# Varying a minibinder against a DUF397 domain-containing protein

Our target is a DUF397 domain-containing protein from Actinomycetes.

Here is its sequence: MQHVSNGIPATELRGAVWRKSHHSNPEGNCVELAALPDGSVAVRNSRHPEGPALVYTSAEISAFVRGVKDGDFDGLLPGR

And here is the starting binder: MEEEGGVSLSDEQVEAFLKVLDKQAPDLPPEIREYVERNLKRRPWSVALKLKNHGSPAAPALSEAVIAYIISQ

Predicted structure:
């Protein structure tokens, strides 16, 4: 039974479709994302595609979005 | 310096993140906070992974903020 947890080798995420952002500088964007069936998002470093993946649950993604709307990350992320 | 894909933060961005970290995750173990301080500038991916693995309630959102920064570069 496959259990998806933070730090799982990205190659162990069977069926994941990894996508790189088209909006960033190719030299500066080293992150690929995959939507998982349970609503989680897996993130890998494109320069180490067999390395550990970060896995964010749908609840964690929602909490992050709320923080962005509240301005919690304006010093790091451009706020609007 | 290529180990994290050539992405780094400015000193101002590091300072801003640490202020948020201290405000939202005051219960973060001191050794983890120290790791973030030492590594966020040049190793943001490693910091994102480290924060995600710790039990502070705010750490996952802080980890996601680092990833969002990397994506925006």
């Amino acid at each position: 039974m496959q259990h998806v947890s933070n730090g799982i080798p990205a190659t162990e995420l069977r069926g994941a479709v990894w996508r790189k952002s088209h909006h960033s500088n190719p030299e500066g964007n080293c992150v690929e994302l995959a939507a998982l069936p349970d609503g989680s998002v897996a993130v890998r470093n494109s320069r180490h595609p067999e390395g550990p993946a970060l896995v964010y649950t749908s609840a964690e993604i929602s909490a992050f979005v709320r923080g962005v709307k509240d301005g919690d990350f304006d010093g790091l992320l451009p706020g609007r | 310096m290529e180990e994290e894909g050539g992405v780094s933060l400015s000193d101002e961005q590091v300072e801003a993140f640490l202020k948020v970290l201290d405000k939202q995750a005051p219960d973060l173990p001191p050794e983890i906070r120290e790791y973030v301080e030492r590594n966020l500038k040049r190793r943001p991916w490693s910091v994102a992974l480290k924060l995600k693995n710790h039990g502070s309630p705010a750490a996952p959102a802080l980890s996601e903020a680092v990833i969002a920064y990397i994506i925006s570069q």

Every structure and every verdict on binding that follows is a computed prediction, not a measurement.

## Ala61→Asn

Should we make Ala61→Asn in the binder's fourth helix, predicted recognition of the target stays about the same. The alanine only grazes target Phe64 and Phe73. The larger, polar asparagine rests against target Ala63, to no evident advantage, so the starting design remains the current lead.

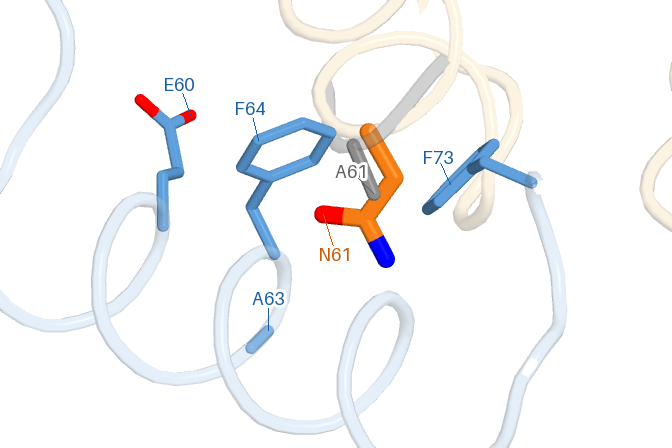
Ala61→Asn, with the old side chain in gray, the new one in orange, and target Glu60, Ala63, Phe64 and Phe73 in blue. Here and below, any dashes link polar atoms that lie close in one sampled model; some don't hold up in repeat predictions, and the text doesn't count them.

## Ala48→Val

With Ala48→Val installed in helix 3, we have a poorer predicted binder. The alanine sits just within reach of target Leu54 and Tyr56. Valine yields no reliable model of the complex, so we can only infer a cause: its branched side chain may crowd that spot, and it suits a helix less well. We keep alanine.

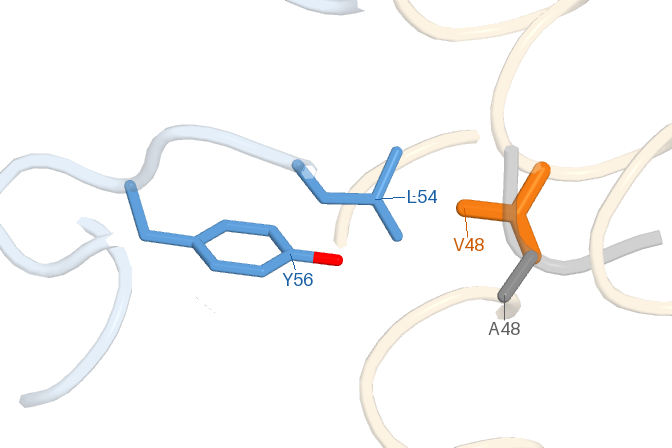
Ala48→Val beside target Leu54 and Tyr56.

## Lys52→Glu

Following Lys52→Glu, also in helix 3, predicted binding is reduced. Consider what this lysine does. It lies against target Asn6, Leu54 and Tyr56, hydrogen-bonds to the backbone of target Val55, and forms a salt bridge with target Glu60. The candidate cannot be placed with confidence, but glutamate would presumably lose both polar links and repel Glu60. Lysine stays.

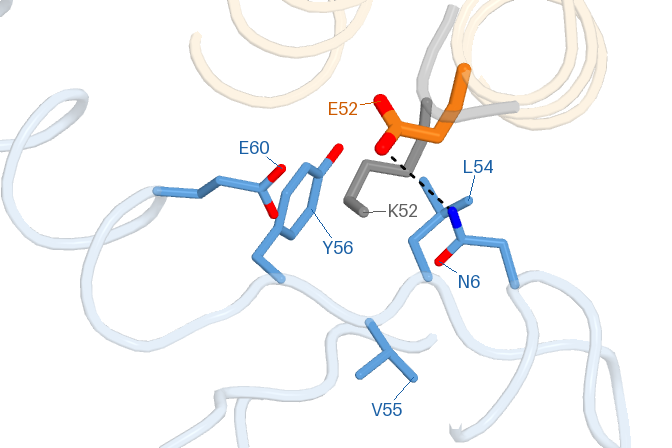
Lys52→Glu with target Asn6, Leu54, Val55, Tyr56 and Glu60.

## Leu9→Ala

Make Leu9→Ala, and modeled recognition continues much as before. Neither side chain keeps hold of the target from this binder loop, which probably explains the indifference. We leave leucine in place.

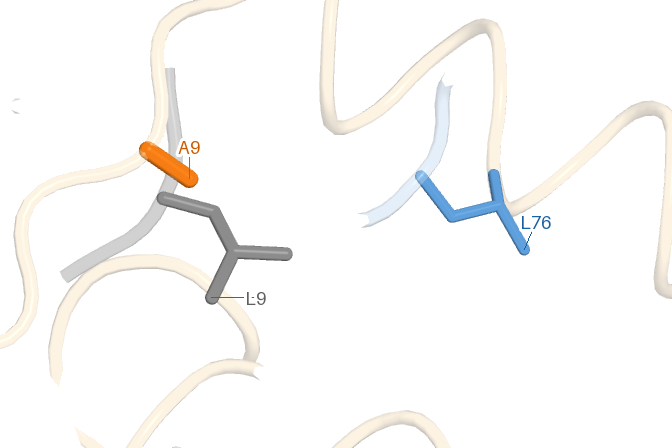
Leu9→Ala, shown with target Leu76.

## Asn53→Ala

With Asn53→Ala in helix 3, we expect a roughly equivalent binder. Asparagine hydrogen-bonds to target Asn6, which alanine hardly reaches. Perhaps that bond is worth little because water can satisfy the same groups. The current lead keeps its asparagine.

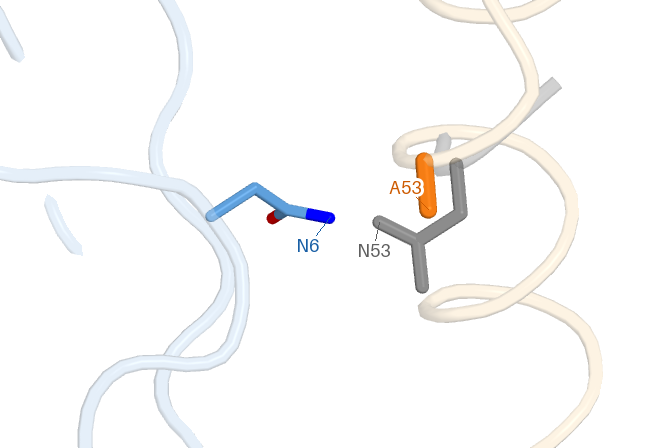
Asn53→Ala next to target Asn6.

## Ala65→Glu

After Ala65→Glu in helix 4, computed binding is essentially unaltered. Alanine meets target Phe73, whereas glutamate leans on target Leu76, and binder Phe17 loses its own contact with that leucine. Meanwhile binder Gly5 gains a backbone hydrogen bond to target Arg47, and binder Ala48 settles against target Leu54. The gains and losses appear to cancel, and we pass on this candidate.

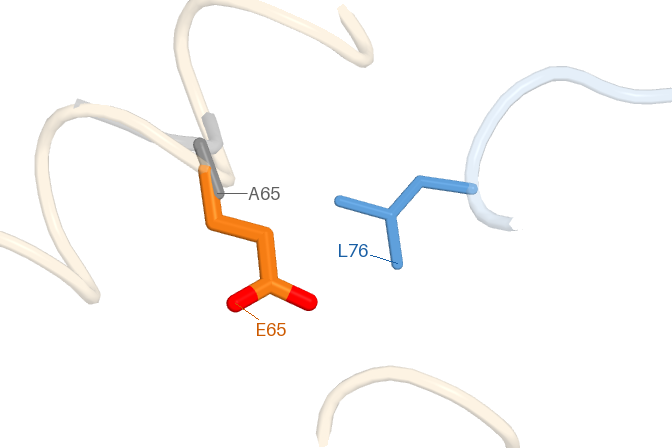
Ala65→Glu near target Leu76, with the old binder superimposed on the new pose.

## Lys52→Met

Should we make Lys52→Met, recognition is predicted to deteriorate. Methionine resembles lysine's long nonpolar stem, but it has no charged tip to offer target Glu60 or the Val55 backbone. We have no trustworthy structure to inspect. Still, since both a neutral and an acidic replacement fare worse, I infer that lysine's amino group itself matters, and we retain it.

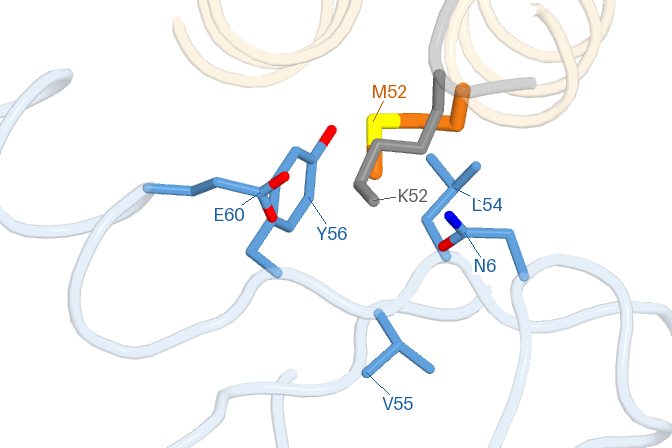
Lys52→Met with target Asn6, Leu54, Val55, Tyr56 and Glu60.

## Leu62→Tyr

With Leu62→Tyr in helix 4, the candidate is predicted to bind about equally well. Leucine only brushes target Phe73, while tyrosine makes fuller contact, and binder Asn53 now also nestles against target Asn6. Pairing two aromatic rings sounds attractive, but here it brings no clear benefit, and leucine remains.

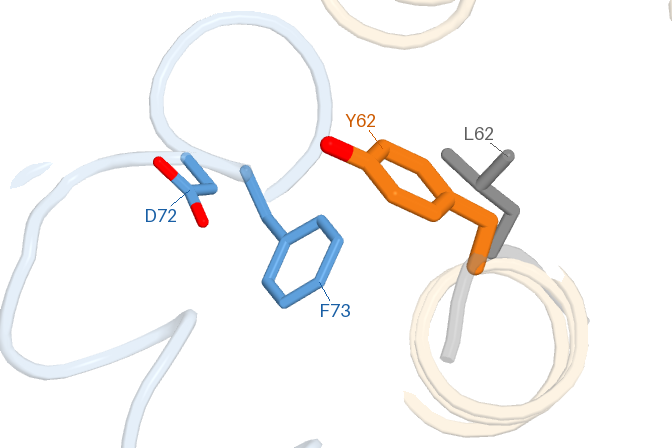
Leu62→Tyr beside target Asp72 and Phe73.

## Tyr69→Leu

Following Tyr69→Leu, further along helix 4, predicted binding is enhanced. Tyrosine scarcely engages Leu76 and Leu77 in the target's loop, while leucine fits against both. A compact, wholly nonpolar side chain plausibly suits this greasy patch better than a ring bearing a hydroxyl.

Contacts also appear elsewhere and may contribute: binder Ala48 meets target Leu54, binder Leu49 meets target Asn6, and binder Ser63 adds a backbone hydrogen bond with target Tyr56. This candidate becomes the current lead.

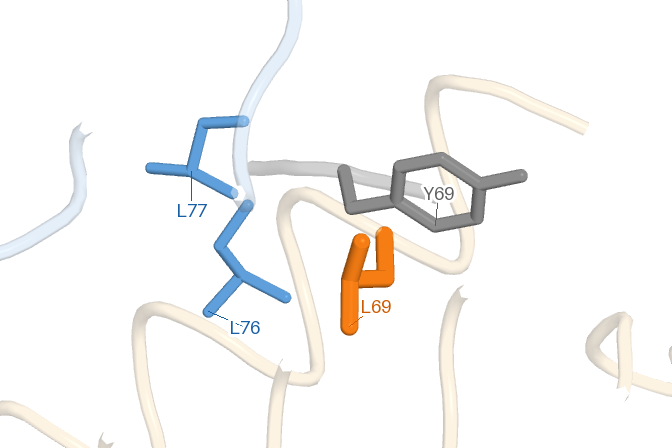
Tyr69→Leu with target Leu76 and Leu77.

## Ile71→Leu

If we make Ile71→Leu, near the end of helix 4, modeled recognition holds about level. Both isomers rest on Val31 in a target strand, so this hydrophobic contact seems to accept either branching pattern. We stay with isoleucine.

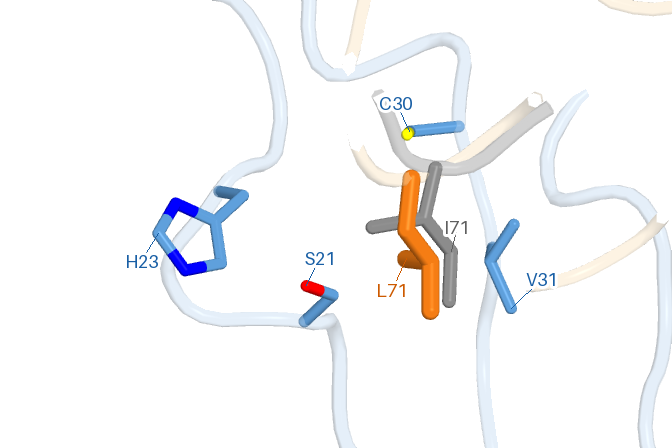
Ile71→Leu among target Ser21, His23, Cys30 and Val31.

## Ala68→Met

With Ala68→Met in the same helix, we get a comparable predicted binder. Alanine touches target Leu77, and the longer methionine reaches target Phe64 as well. However, the neighboring binder Leu69 loses its contact with Leu77. That looks like an even trade, and we do not carry it forward.

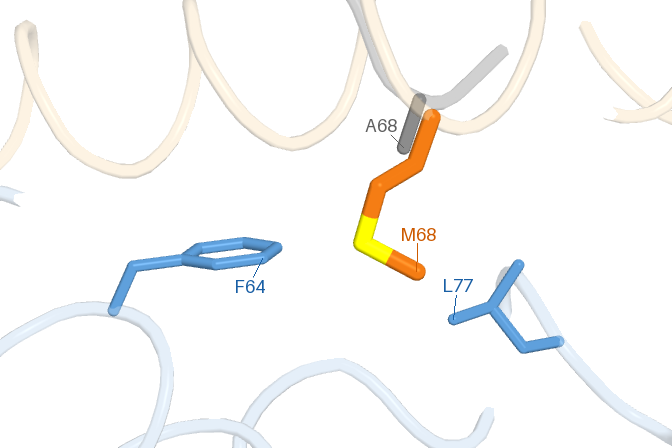
Ala68→Met with target Phe64 and Leu77.

## Pro60→Val

After Pro60→Val, early in helix 4, computed binding improves. Proline lies against target Glu60. Valine keeps that contact and adds target Tyr56, and binder Ala65 picks up target Phe64. The contacts recently gained by binder Ala48, Leu49 and Ser63 drop away, so they are evidently dispensable here.

Valine's methyl groups may cover the tyrosine ring better, or removing proline may let the backbone adjust. This is now the current lead, carrying Tyr69→Leu/Pro60→Val.

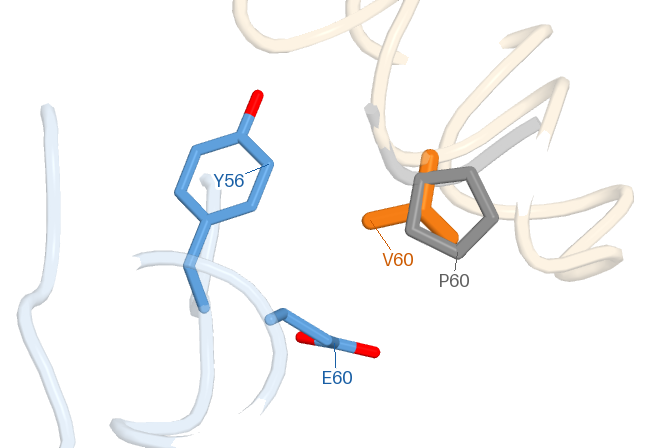
Pro60→Val beside target Tyr56 and Glu60.

## Ala16→Met

Should Ala16→Met be made in helix 1, we expect little change in recognition. Alanine already contacts target Leu76, and methionine extends to target Gly75. A loop glycine offers little nonpolar surface to bury, which may be why the added reach goes unrewarded. Alanine stays.

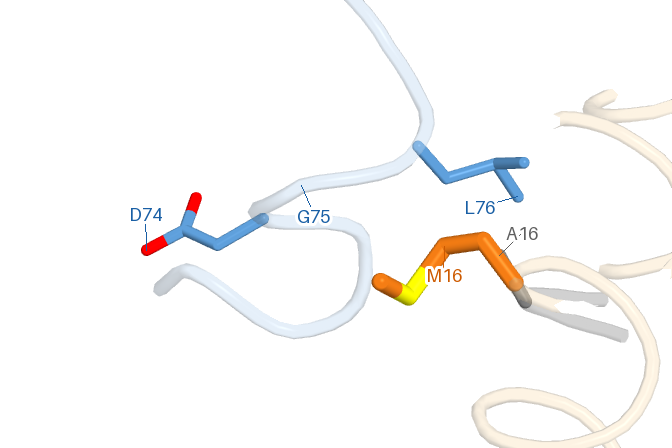
Ala16→Met with target Asp74, Gly75 and Leu76.

## Glu64→Lys

With Glu64→Lys installed in helix 4, we have a far inferior predicted binder. Glutamate lies against two target aromatics, Tyr56 and Phe64, and with lysine no dependable binding arrangement emerges.

Notice that the glutamate has no salt bridge to the target, so its contacts do not readily explain so large a drop. Reversing the charge might disturb the packing or the binder's own electrostatics, but that is conjecture. We keep glutamate.

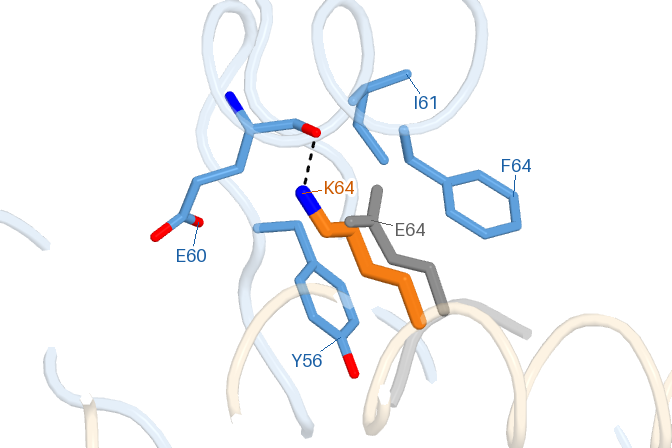
Glu64→Lys with target Tyr56, Glu60, Ile61 and Phe64.

## Val7→Ala

Following Val7→Ala, predicted binding is about the same. Valine reaches from a binder loop to target Asn29, while alanine has no lasting contact. This meeting of two loops seems to contribute little, and the current lead stands.

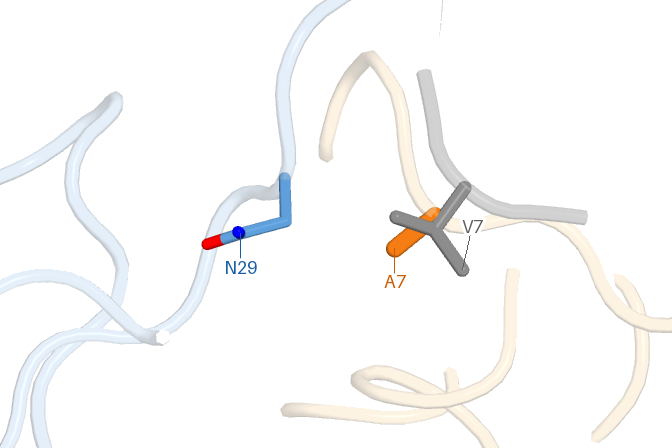
Val7→Ala, shown with target Asn29.

## Ser72→His

Make Ser72→His, at the tip of helix 4, and computed recognition hardly moves. Serine skims target His23 and Pro78, and histidine, though larger, finds no steady partner. The position is probably too peripheral to matter much, so serine remains.

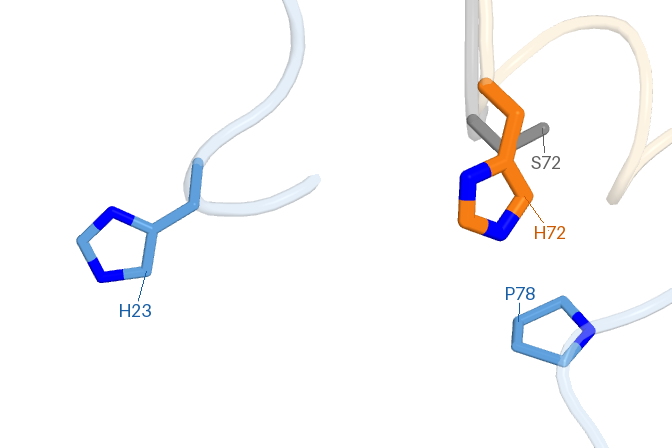
Ser72→His with target His23 and Pro78.

## Leu49→Met

With Leu49→Met in helix 3, the candidate is predicted to be a superior binder. Leucine sits against target Pro52 and Leu54. Methionine keeps both and reaches target Gly7, while binder Ala48 regains target Leu54 and binder Ile67 closes on target Tyr56.

The longer, unbranched chain may adapt better to this surface and let its neighbors seat against the target's strand, which could matter more than the glycine contact itself. We adopt the substitution.

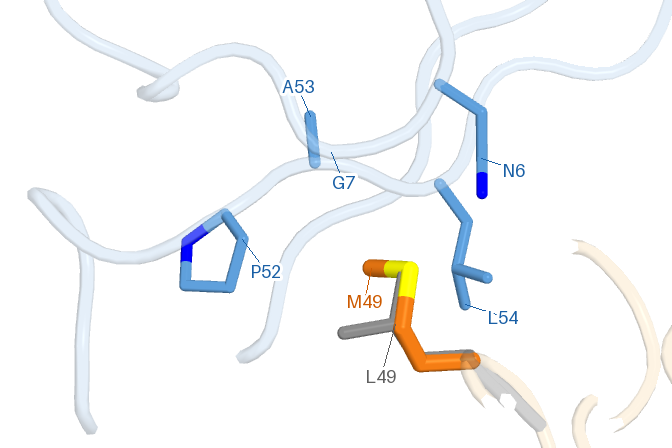
Leu49→Met among target Asn6, Gly7, Pro52, Ala53 and Leu54.

## Leu49→Met/Pro60→Val/Tyr69→Leu

The best design of the series carries these three substitutions. Its interface is modeled with confidence, and it is predicted to bind far better than the starting design.

Here is its sequence: MEEEGGVSLSDEQVEAFLKVLDKQAPDLPPEIREYVERNLKRRPWSVAMKLKNHGSPAAVALSEAVIALIISQ

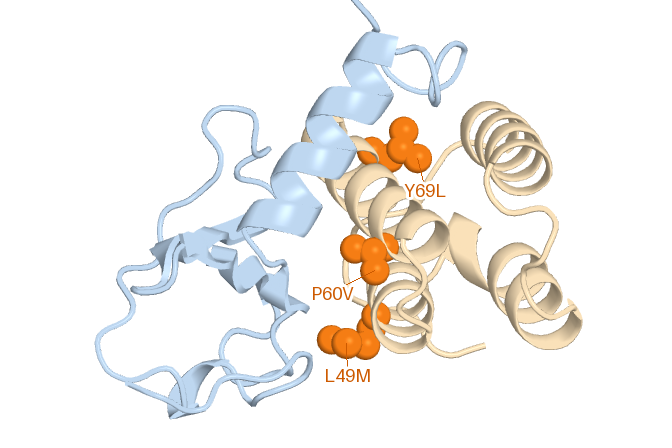
The whole final complex, with the target in pale blue, the binder in pale orange, and the side chains from Leu49→Met/Pro60→Val/Tyr69→Leu as orange spheres.

So what does this target want? The predictions favor a binder whose third and fourth helices cover the surface around target Leu54, Tyr56 and Phe64. Binder Trp45, Ser63, Ile67 and Ile70 help form the interface, though no candidate tests them. Among the binder positions we do vary, the predictions favor lysine at 52, linked to target Glu60 and the Val55 backbone, glutamate at 64, and a small alanine at 48. They also favor well-fitted nonpolar side chains: flexible methionine at 49, compact valine at 60, and leucine at 69, facing target Leu76 and Leu77.

They argue against removing the positive charge at binder position 52, placing valine at 48 and, above all, putting lysine at 64. Extra bulk at 16, 62, 68 or 72 brings no clear predicted gain, so choose each side chain for how it fits the target and its own neighbors.